Designing a Helical Minibinder for Host Attachment Protein

How can two helices hold a surface that mixes greasy side chains, charges of both signs and polar backbone? This site on host attachment protein, built from helix, strand and loop, poses that problem to a 79-residue minibinder. All structures and binding changes described here are a model's predictions rather than observations.

Target sequence: MGTLNFPEETFVVVATGREAKTFHVRSGALEHDGDWTPGHLADQGPSGKSPPEQSAQDSMEATFSKIIAEKLYDLAHKGAFERLILVADPETLGEIRPLLHQEVSDKIVLEQAKTLINSPVEDIEKSLAQ

Starting binder: GARFRRWAANARLTIRSNRQIVREDLPSFLRKAGAGLLTGAEYRREAKEVRGQMKFLRQLKREFPENTAAYREEQRRAN

In silico complex, binder last:
């Protein structure tokens, strides 16, 4: 029996600058949905840019925040969720927030600037229940 | 109108984020660190997280300056 007080099917994204895990709230608990990685944009490499130097990693991380924002917009537009909880480490959350389309941001019911990607689901649930 | 209601809902989310960090996450870290409950690696990891959270709160203050009184109240209660 779960303890979360969010509507059924609330969509939950727990992210870092390198990956995200997604969940839905079902019966007051988190049910794992999927995983997102930069590999989802393998076809969108840095074509049309100057060849990057070794500092391209920072550019890649900013690109993942954009991937997340675009993925969320696609899902919101298709009606895949009506309520969103967004959790990410503080730096990633700060990068994602300004990139969100208003269709996504209008559906956010909770944000947490915390690194929870490697936490057991039970600990994620406790964080969201606070 | 709708733009104002959207702004206000977003501002409430940012006040809630500030409250969580100031009233829960930072005190929890300080308590564990002061009680010697963190290994060296755990301390470094958690300290980095808290520093990132403080930077995030500074960003929120710049984005929603009208929330300043609410942020000051949360800080007073955390002290």
């Amino acid at each position: 029996m779960g303890t979360l007080n969010f509507p059924e099917e609330t969509f939950v994204v727990v992210a870092t600058g390198r990956e995200a895990k997604t969940f839905h709230v079902r019966s007051g608990a988190l049910e794992h949905d999927g995983d997102w990685t930069p590999g989802h944009l393998a076809d969108q490499g840095p074509s049309g840019k100057s060849p990057p130097e070794q500092s391209a990693q920072d550019s890649m991380e900013a690109t993942f925040s954009k991937i997340i924002a675009e993925k969320l917009y696609d899902l919101a537009h298709k009606g895949a969720f009506e309520r969103l909880i967004l959790v990410a480490d503080p730096e990633t959350l700060g990068e994602i927030r300004p990139l969100l389309h208003q269709e996504v941001s209008d559906k956010i019911v909770l944000e947490q600037a915390k690194t929870l990607i490697n936490s057991p689901v039970e600990d994620i649930e406790k964080s969201l229940a606070q | 109108g709708a733009r104002f209601r959207r702004w206000a809902a977003n501002a409430r989310l940012t006040i809630r984020s500030n409250r969580q960090i100031v009233r829960e996450d930072l005190p929890s870290f300080l308590r564990k660190a002061g009680a010697g409950l963190l290994t060296g690696a755990e301390y470094r990891r958690e300290a980095k997280e808290v520093r990132g959270q403080m930077k995030f709160l500074r960003q929120l203050k710049r984005e929603f300056p009208e929330n300043t009184a609410a942020y000051r109240e949360e800080q007073r209660r955390a002290n």

At the start, binder helix 1 runs along target residues Ile108 to Lys114, while helix 2 meets target Pro90, Leu93, Arg97, Ala113 and Thr115. Every mutation is in the binder, and each variant is made from the running best and compared with it.

1. Is changing Ser17 to Tyr, Gln20 to Tyr, Ile21 to Met and Phe56 to Ala likely to hurt the interaction? Result: Yes, predicted binding is far worse. Phe56 on helix 2 normally covers target Leu93, Gly94, Arg97 and Ala113, which a methyl group cannot do. The variant has no reliable placement, however, and the bulkier helix 1 may also contribute.

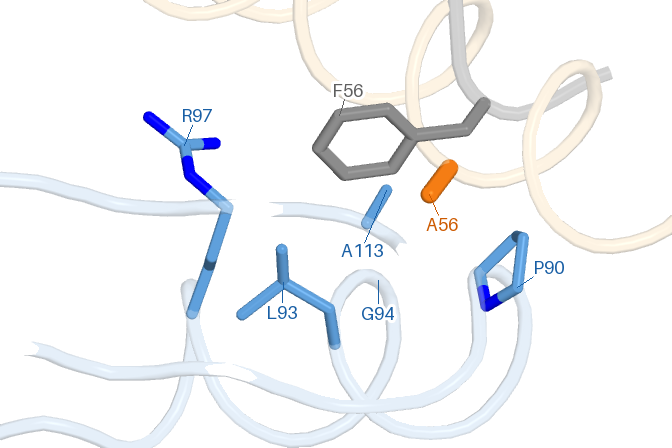
Phe56 to Ala is overlaid on the earlier pose near target Leu93, Arg97 and Ala113, with the old side chain gray, the new one orange and the target blue. Each close-up shows one of several predicted models, with close polar atoms joined by dashes; the text counts only contacts that most of the models share.

2. Is the interaction likely to be reinforced by Gln20 to Arg and Gln53 to Asn? Result: No, it is likely to be severely undermined. Gln20 ordinarily hydrogen-bonds to target Gln130, and Gln53 on helix 2 to the backbone of target Ala113. No dependable complex emerges, perhaps because Asn is one carbon too short to reach that backbone.

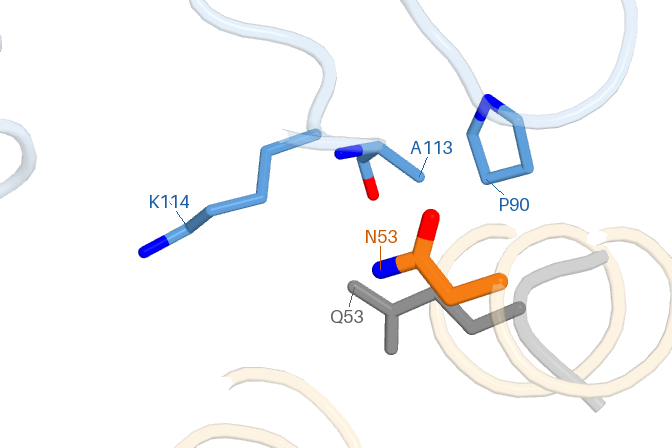
Gln53 to Asn is overlaid on the earlier pose beside target Pro90, Ala113 and Lys114.

3. Does the variant with Ser17 to Thr, Asp25 to Phe, Glu49 to Ala and Leu60 to Asn outperform the running best? Result: No, it is predicted to underperform badly. The mutations remove Asp25's salt bridge to target Lys114 and Glu49's hydrogen bonds to target Thr115. Losing both acids may explain why the model cannot place this binder with confidence.

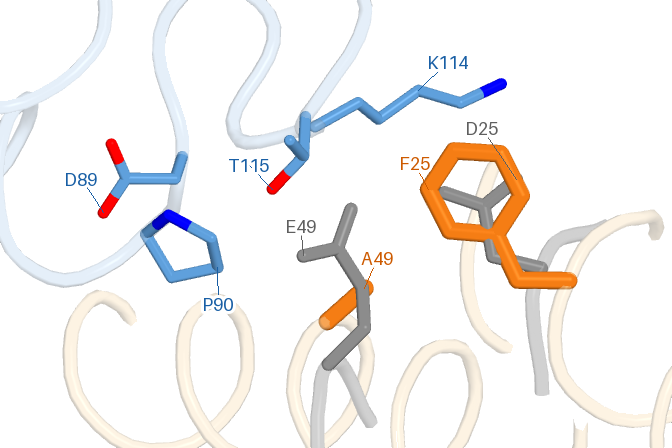
Glu49 to Ala and Asp25 to Phe are overlaid on the earlier pose near target Lys114 and Thr115.

4. Is Arg3 to Lys with Arg23 to Glu an upgrade? Result: Yes, it is a predicted upgrade and becomes the running best. Neither helix 1 position holds the target before or after. Binder Gln59 newly meets target Gly94, but the contacts do not clearly explain the gain.

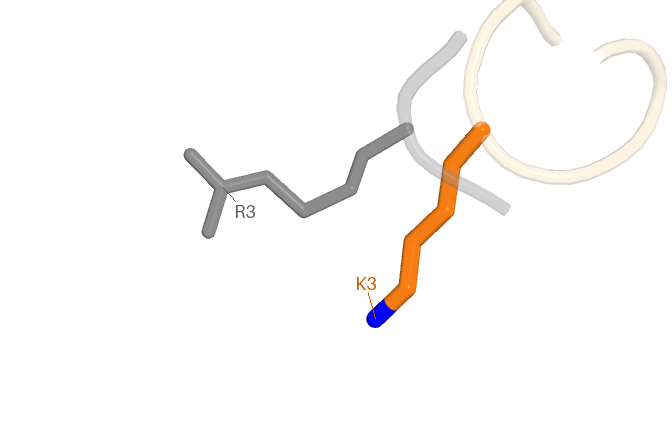
Arg3 to Lys is shown with no target residue close enough to draw.

5. How do Trp7 to His and Tyr71 to His alter the interaction? Result: The modelled interaction is enhanced, and both mutations carry forward. Neither position makes lasting target contact, so the effect may be indirect. Binder Gln53 now rests against target Ala113 and binder Phe64 against target Arg97, while the Gln59 contact disappears.

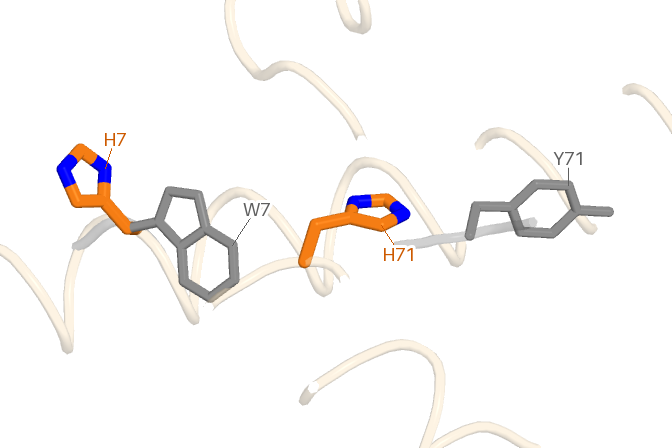
Trp7 to His and Tyr71 to His are shown with no target residue nearby.

6. Is Leu13 to Phe with Asp25 to Glu likely to hurt the interaction? Result: Yes, it is predicted to hurt. Leu13 on helix 1 nestles against target Ile108 and Leu110, whereas Phe meets target Arg97 and Glu111. Glu25 preserves the bridge to target Lys114, but binder Arg6 loses its bridge to target Asp106. The larger ring may disturb the fit, though neither mutation is tested alone.

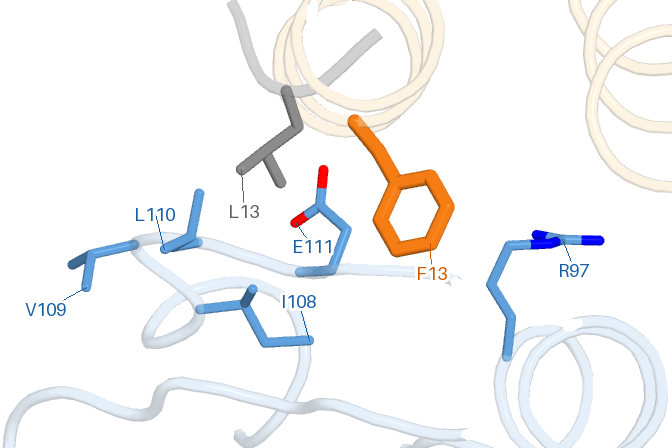
Leu13 to Phe appears beside target Arg97, Ile108, Leu110 and Glu111.

7. Is the interaction likely to be reinforced by Gln20 to Met and Phe56 to Tyr? Result: No, it is expected to stay about as it is. Tyr keeps most of the ring's packing and adds a hydrogen bond to target Glu111. Position 20 moves from target Lys114, its current partner, to target Gln130. The binder shifts, and gains and losses appear to cancel.

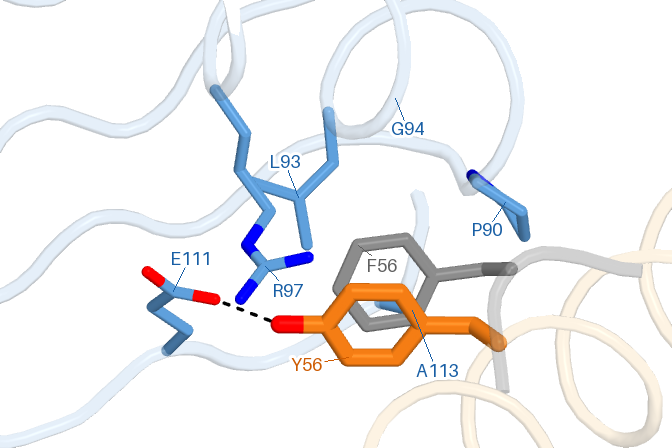
Phe56 to Tyr appears among target Leu93, Arg97, Glu111 and Ala113.

8. Does the variant with Gln20 to Asn, Phe56 to Tyr, Leu60 to Trp and Glu63 to Ala outperform the running best? Result: No, its computed binding falls far short. Tyr56 again bonds to target Glu111, so suspicion falls more on the changes around target Arg97. There, bulky Trp replaces Leu, the nearby charge of Glu63 disappears, and binder Phe64 loses contact. Their separate effects are unknown.

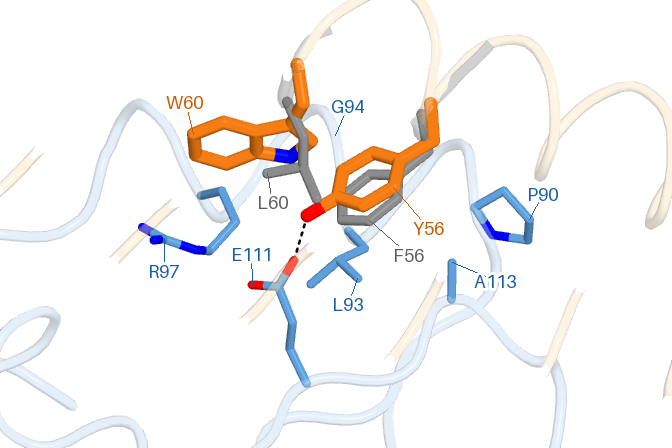
Phe56 to Tyr and Leu60 to Trp appear near target Leu93, Arg97 and Glu111.

9. Is Gln20 to Tyr with Gln53 to Leu an upgrade? Result: No, it is a large predicted downgrade. Leu lacks the amide that bonds Gln53 to the backbone of target Ala113, and Tyr20 adds bulk near target Lys114. Either could explain why no trustworthy binding position is found.

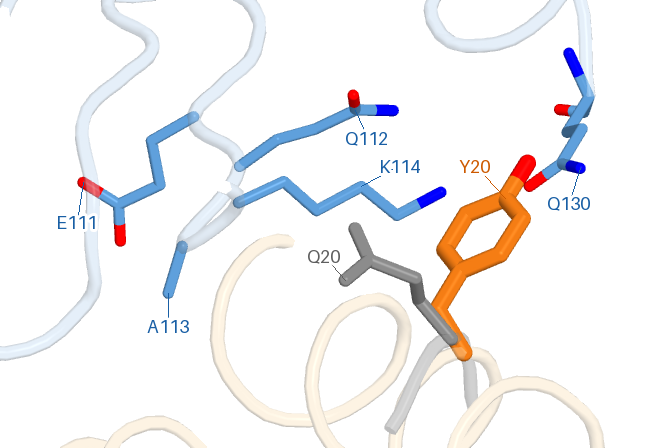
Gln20 to Tyr is overlaid on the earlier pose near target Gln112, Lys114 and Gln130.

10. How do Arg16 to Asn and Gln53 to Tyr alter the interaction? Result: The predicted interaction is greatly diminished. In the running best, Arg16 lies against target Leu110 and bonds to the backbone of target Gln130. Asn may be too short for that, and Tyr too large to replace Gln53 beside the target strand. The variant's own placement is uncertain.

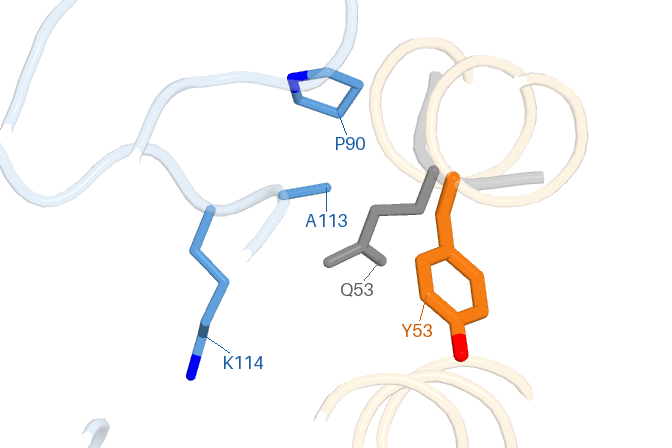
Gln53 to Tyr appears beside target Pro90, Ala113 and Lys114.

11. Is changing Arg6 to Leu, Leu13 to Phe, Asp25 to Tyr and Glu49 to Ile likely to hurt the interaction? Result: Yes, the expected harm is large. Target Asp106, Lys114 and Thr115 all lose charged partners, and no convincing complex forms. Greasier side chains probably suit these polar groups poorly, although Phe13 may share the blame.

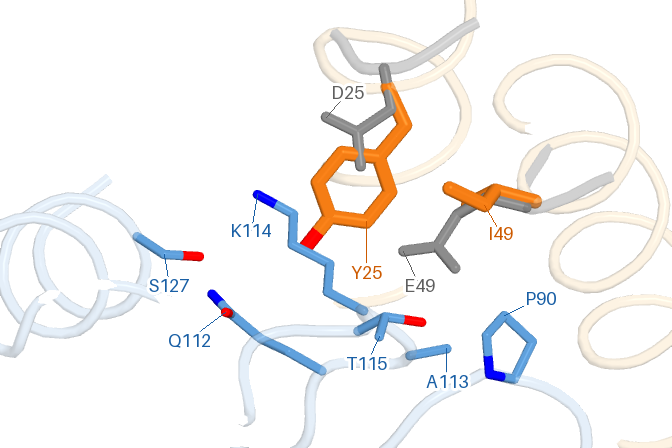
Glu49 to Ile and Asp25 to Tyr are overlaid on the earlier pose near target Pro90, Lys114 and Thr115.

12. Is the interaction likely to be reinforced by Arg6 to His, Gln20 to Arg, Glu24 to Thr and Pro65 to Arg? Result: Yes, it is reinforced in the model, and all four mutations enter the running best. Arg20 lies along target Gln130 and hydrogen-bonds to it, while the other three hold no target residue. The binder shifts, giving up the Arg6 salt bridge and bringing His7, Asn10 and Leu13 against target Asp106, Val109 and Phe6, respectively. No single mutation can take the credit.

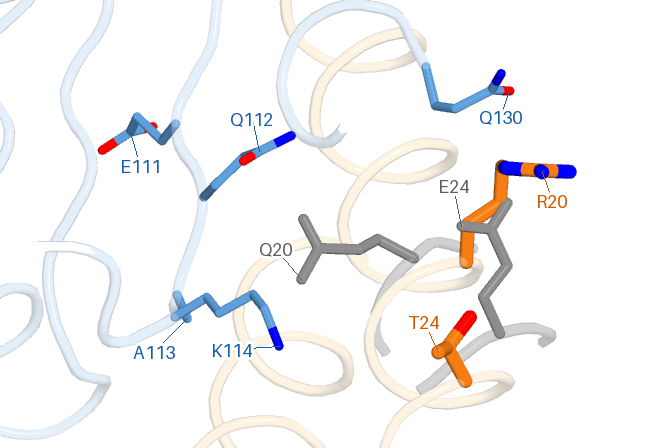
Gln20 to Arg and Glu24 to Thr appear near target Gln112, Lys114 and Gln130.

13. Does the variant with Arg20 to Asn and Thr68 to Ile outperform the running best? Result: No, they are predicted to perform alike. The shorter Asn only grazes target Gln130, and position 68 stays off the interface. This suggests that the Arg20 hydrogen bond is dispensable.

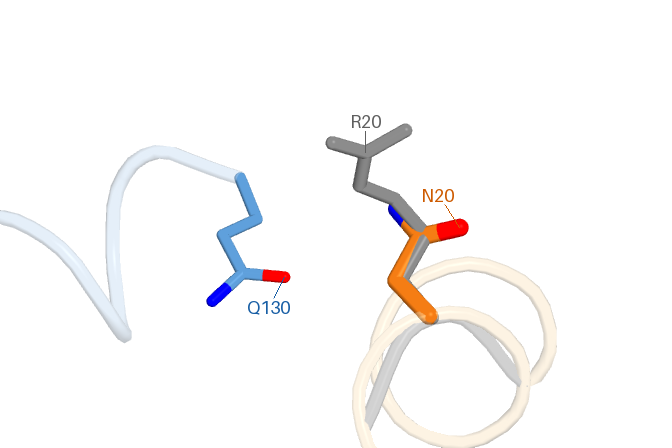
Arg20 to Asn appears beside target Gln130.

14. Is Asn18 to Leu with Gln53 to Ile an upgrade? Result: No, it is a steep computed downgrade. Asn18 on helix 1 bonds to the backbone of target Glu111 and Ala113, and Gln53 to that of Ala113. Neither replacement can do this: Leu18 loses contact, Ile53 leans on target Pro90, and the binder shifts. The strand's backbone apparently needs polar partners.

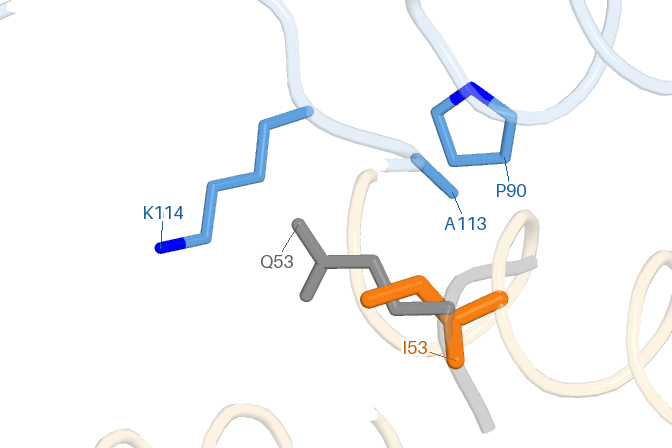
Gln53 to Ile appears beside target Pro90, Ala113 and Lys114.

15. How do Thr14 to Ser and Glu23 to Lys alter the interaction? Result: They leave predicted binding essentially unaltered. Ser retains the hydrogen bond to the backbone of target Glu111, so the methyl group of Thr seems to matter little. The charge reversal at position 23 involves no lasting target contact.

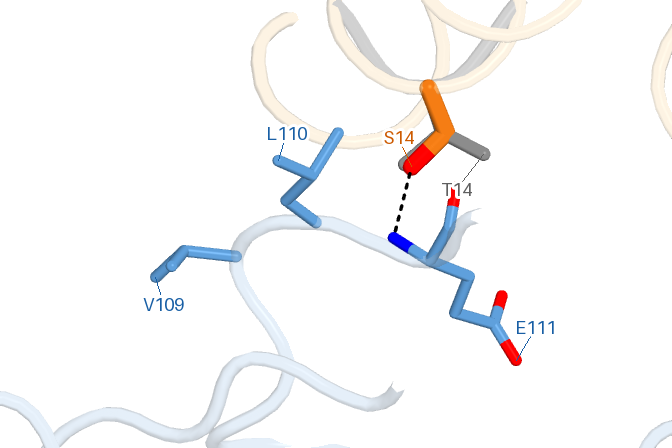
Thr14 to Ser appears beside target Val109, Leu110 and Glu111.

16. Is Arg20 to His with Glu63 to Val likely to hurt the interaction? Result: Yes, modelled binding suffers greatly. Val removes the salt bridge between Glu63 and target Arg97. His20 settles on target Gln112 and Lys114, while binder Asp25 loses its bridge to that lysine. Losing both charge pairs is a plausible cause.

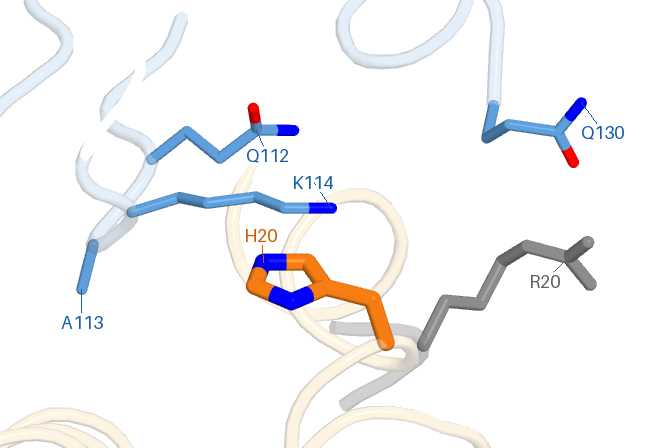
Arg20 to His appears among target Gln112, Lys114 and Gln130.

17. Is the interaction likely to be reinforced by Leu13 to Asp and Leu60 to Met? Result: No, predicted binding is about the same. Asp gives up Leu13's packing against target Phe6 and Leu110, while flexible Met60 makes fuller contact with target Arg97. Either these effects offset each other or both are small.

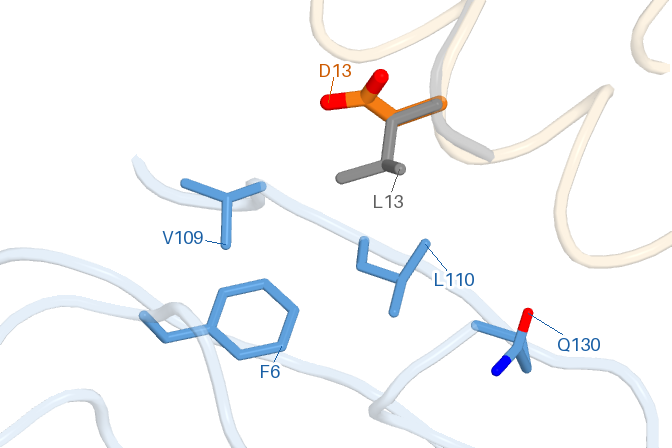
Leu13 to Asp appears near target Phe6, Val109 and Leu110.

The overall best is variant 12, which has a confidently modelled interface and is predicted to bind far better than the start. It carries Arg3 to Lys, Arg6 to His, Trp7 to His, Gln20 to Arg, Arg23 to Glu, Glu24 to Thr, Pro65 to Arg and Tyr71 to His.

Final binder: GAKFRHHAANARLTIRSNRRIVETDLPSFLRKAGAGLLTGAEYRREAKEVRGQMKFLRQLKREFRENTAAHREEQRRAN

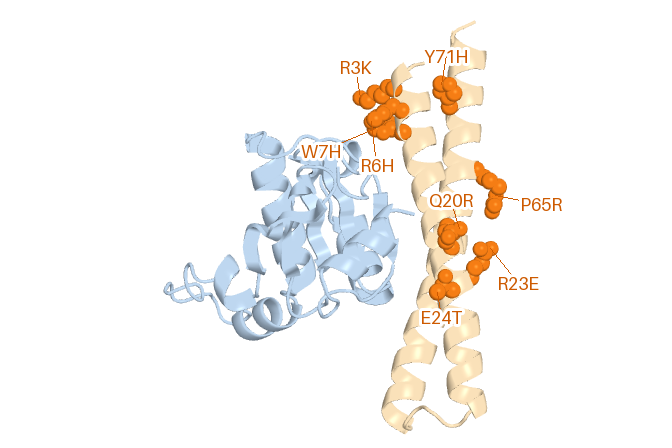
The final complex shows the target in pale blue and the binder in pale orange, with side chains that differ from the start as orange spheres.

What does this target want? The predictions favor polar partners for its strand backbone: amides at binder positions 18 and 53, and a hydroxyl at 14. They also favor acids at binder positions 25, 49 and 63, facing target Lys114, Thr115 and Arg97, and Phe or Tyr at 56 over target Leu93 and Ala113. Binder positions 13 and 20 tolerate more variety, though variants with aromatic rings there fare poorly.

Because the mutations come in groups, these preferences are inferences. They argue against shrinking the ring at 56, trading the acids for hydrophobic residues and, most consistently, replacing Gln53 with anything shorter, bulkier or nonpolar.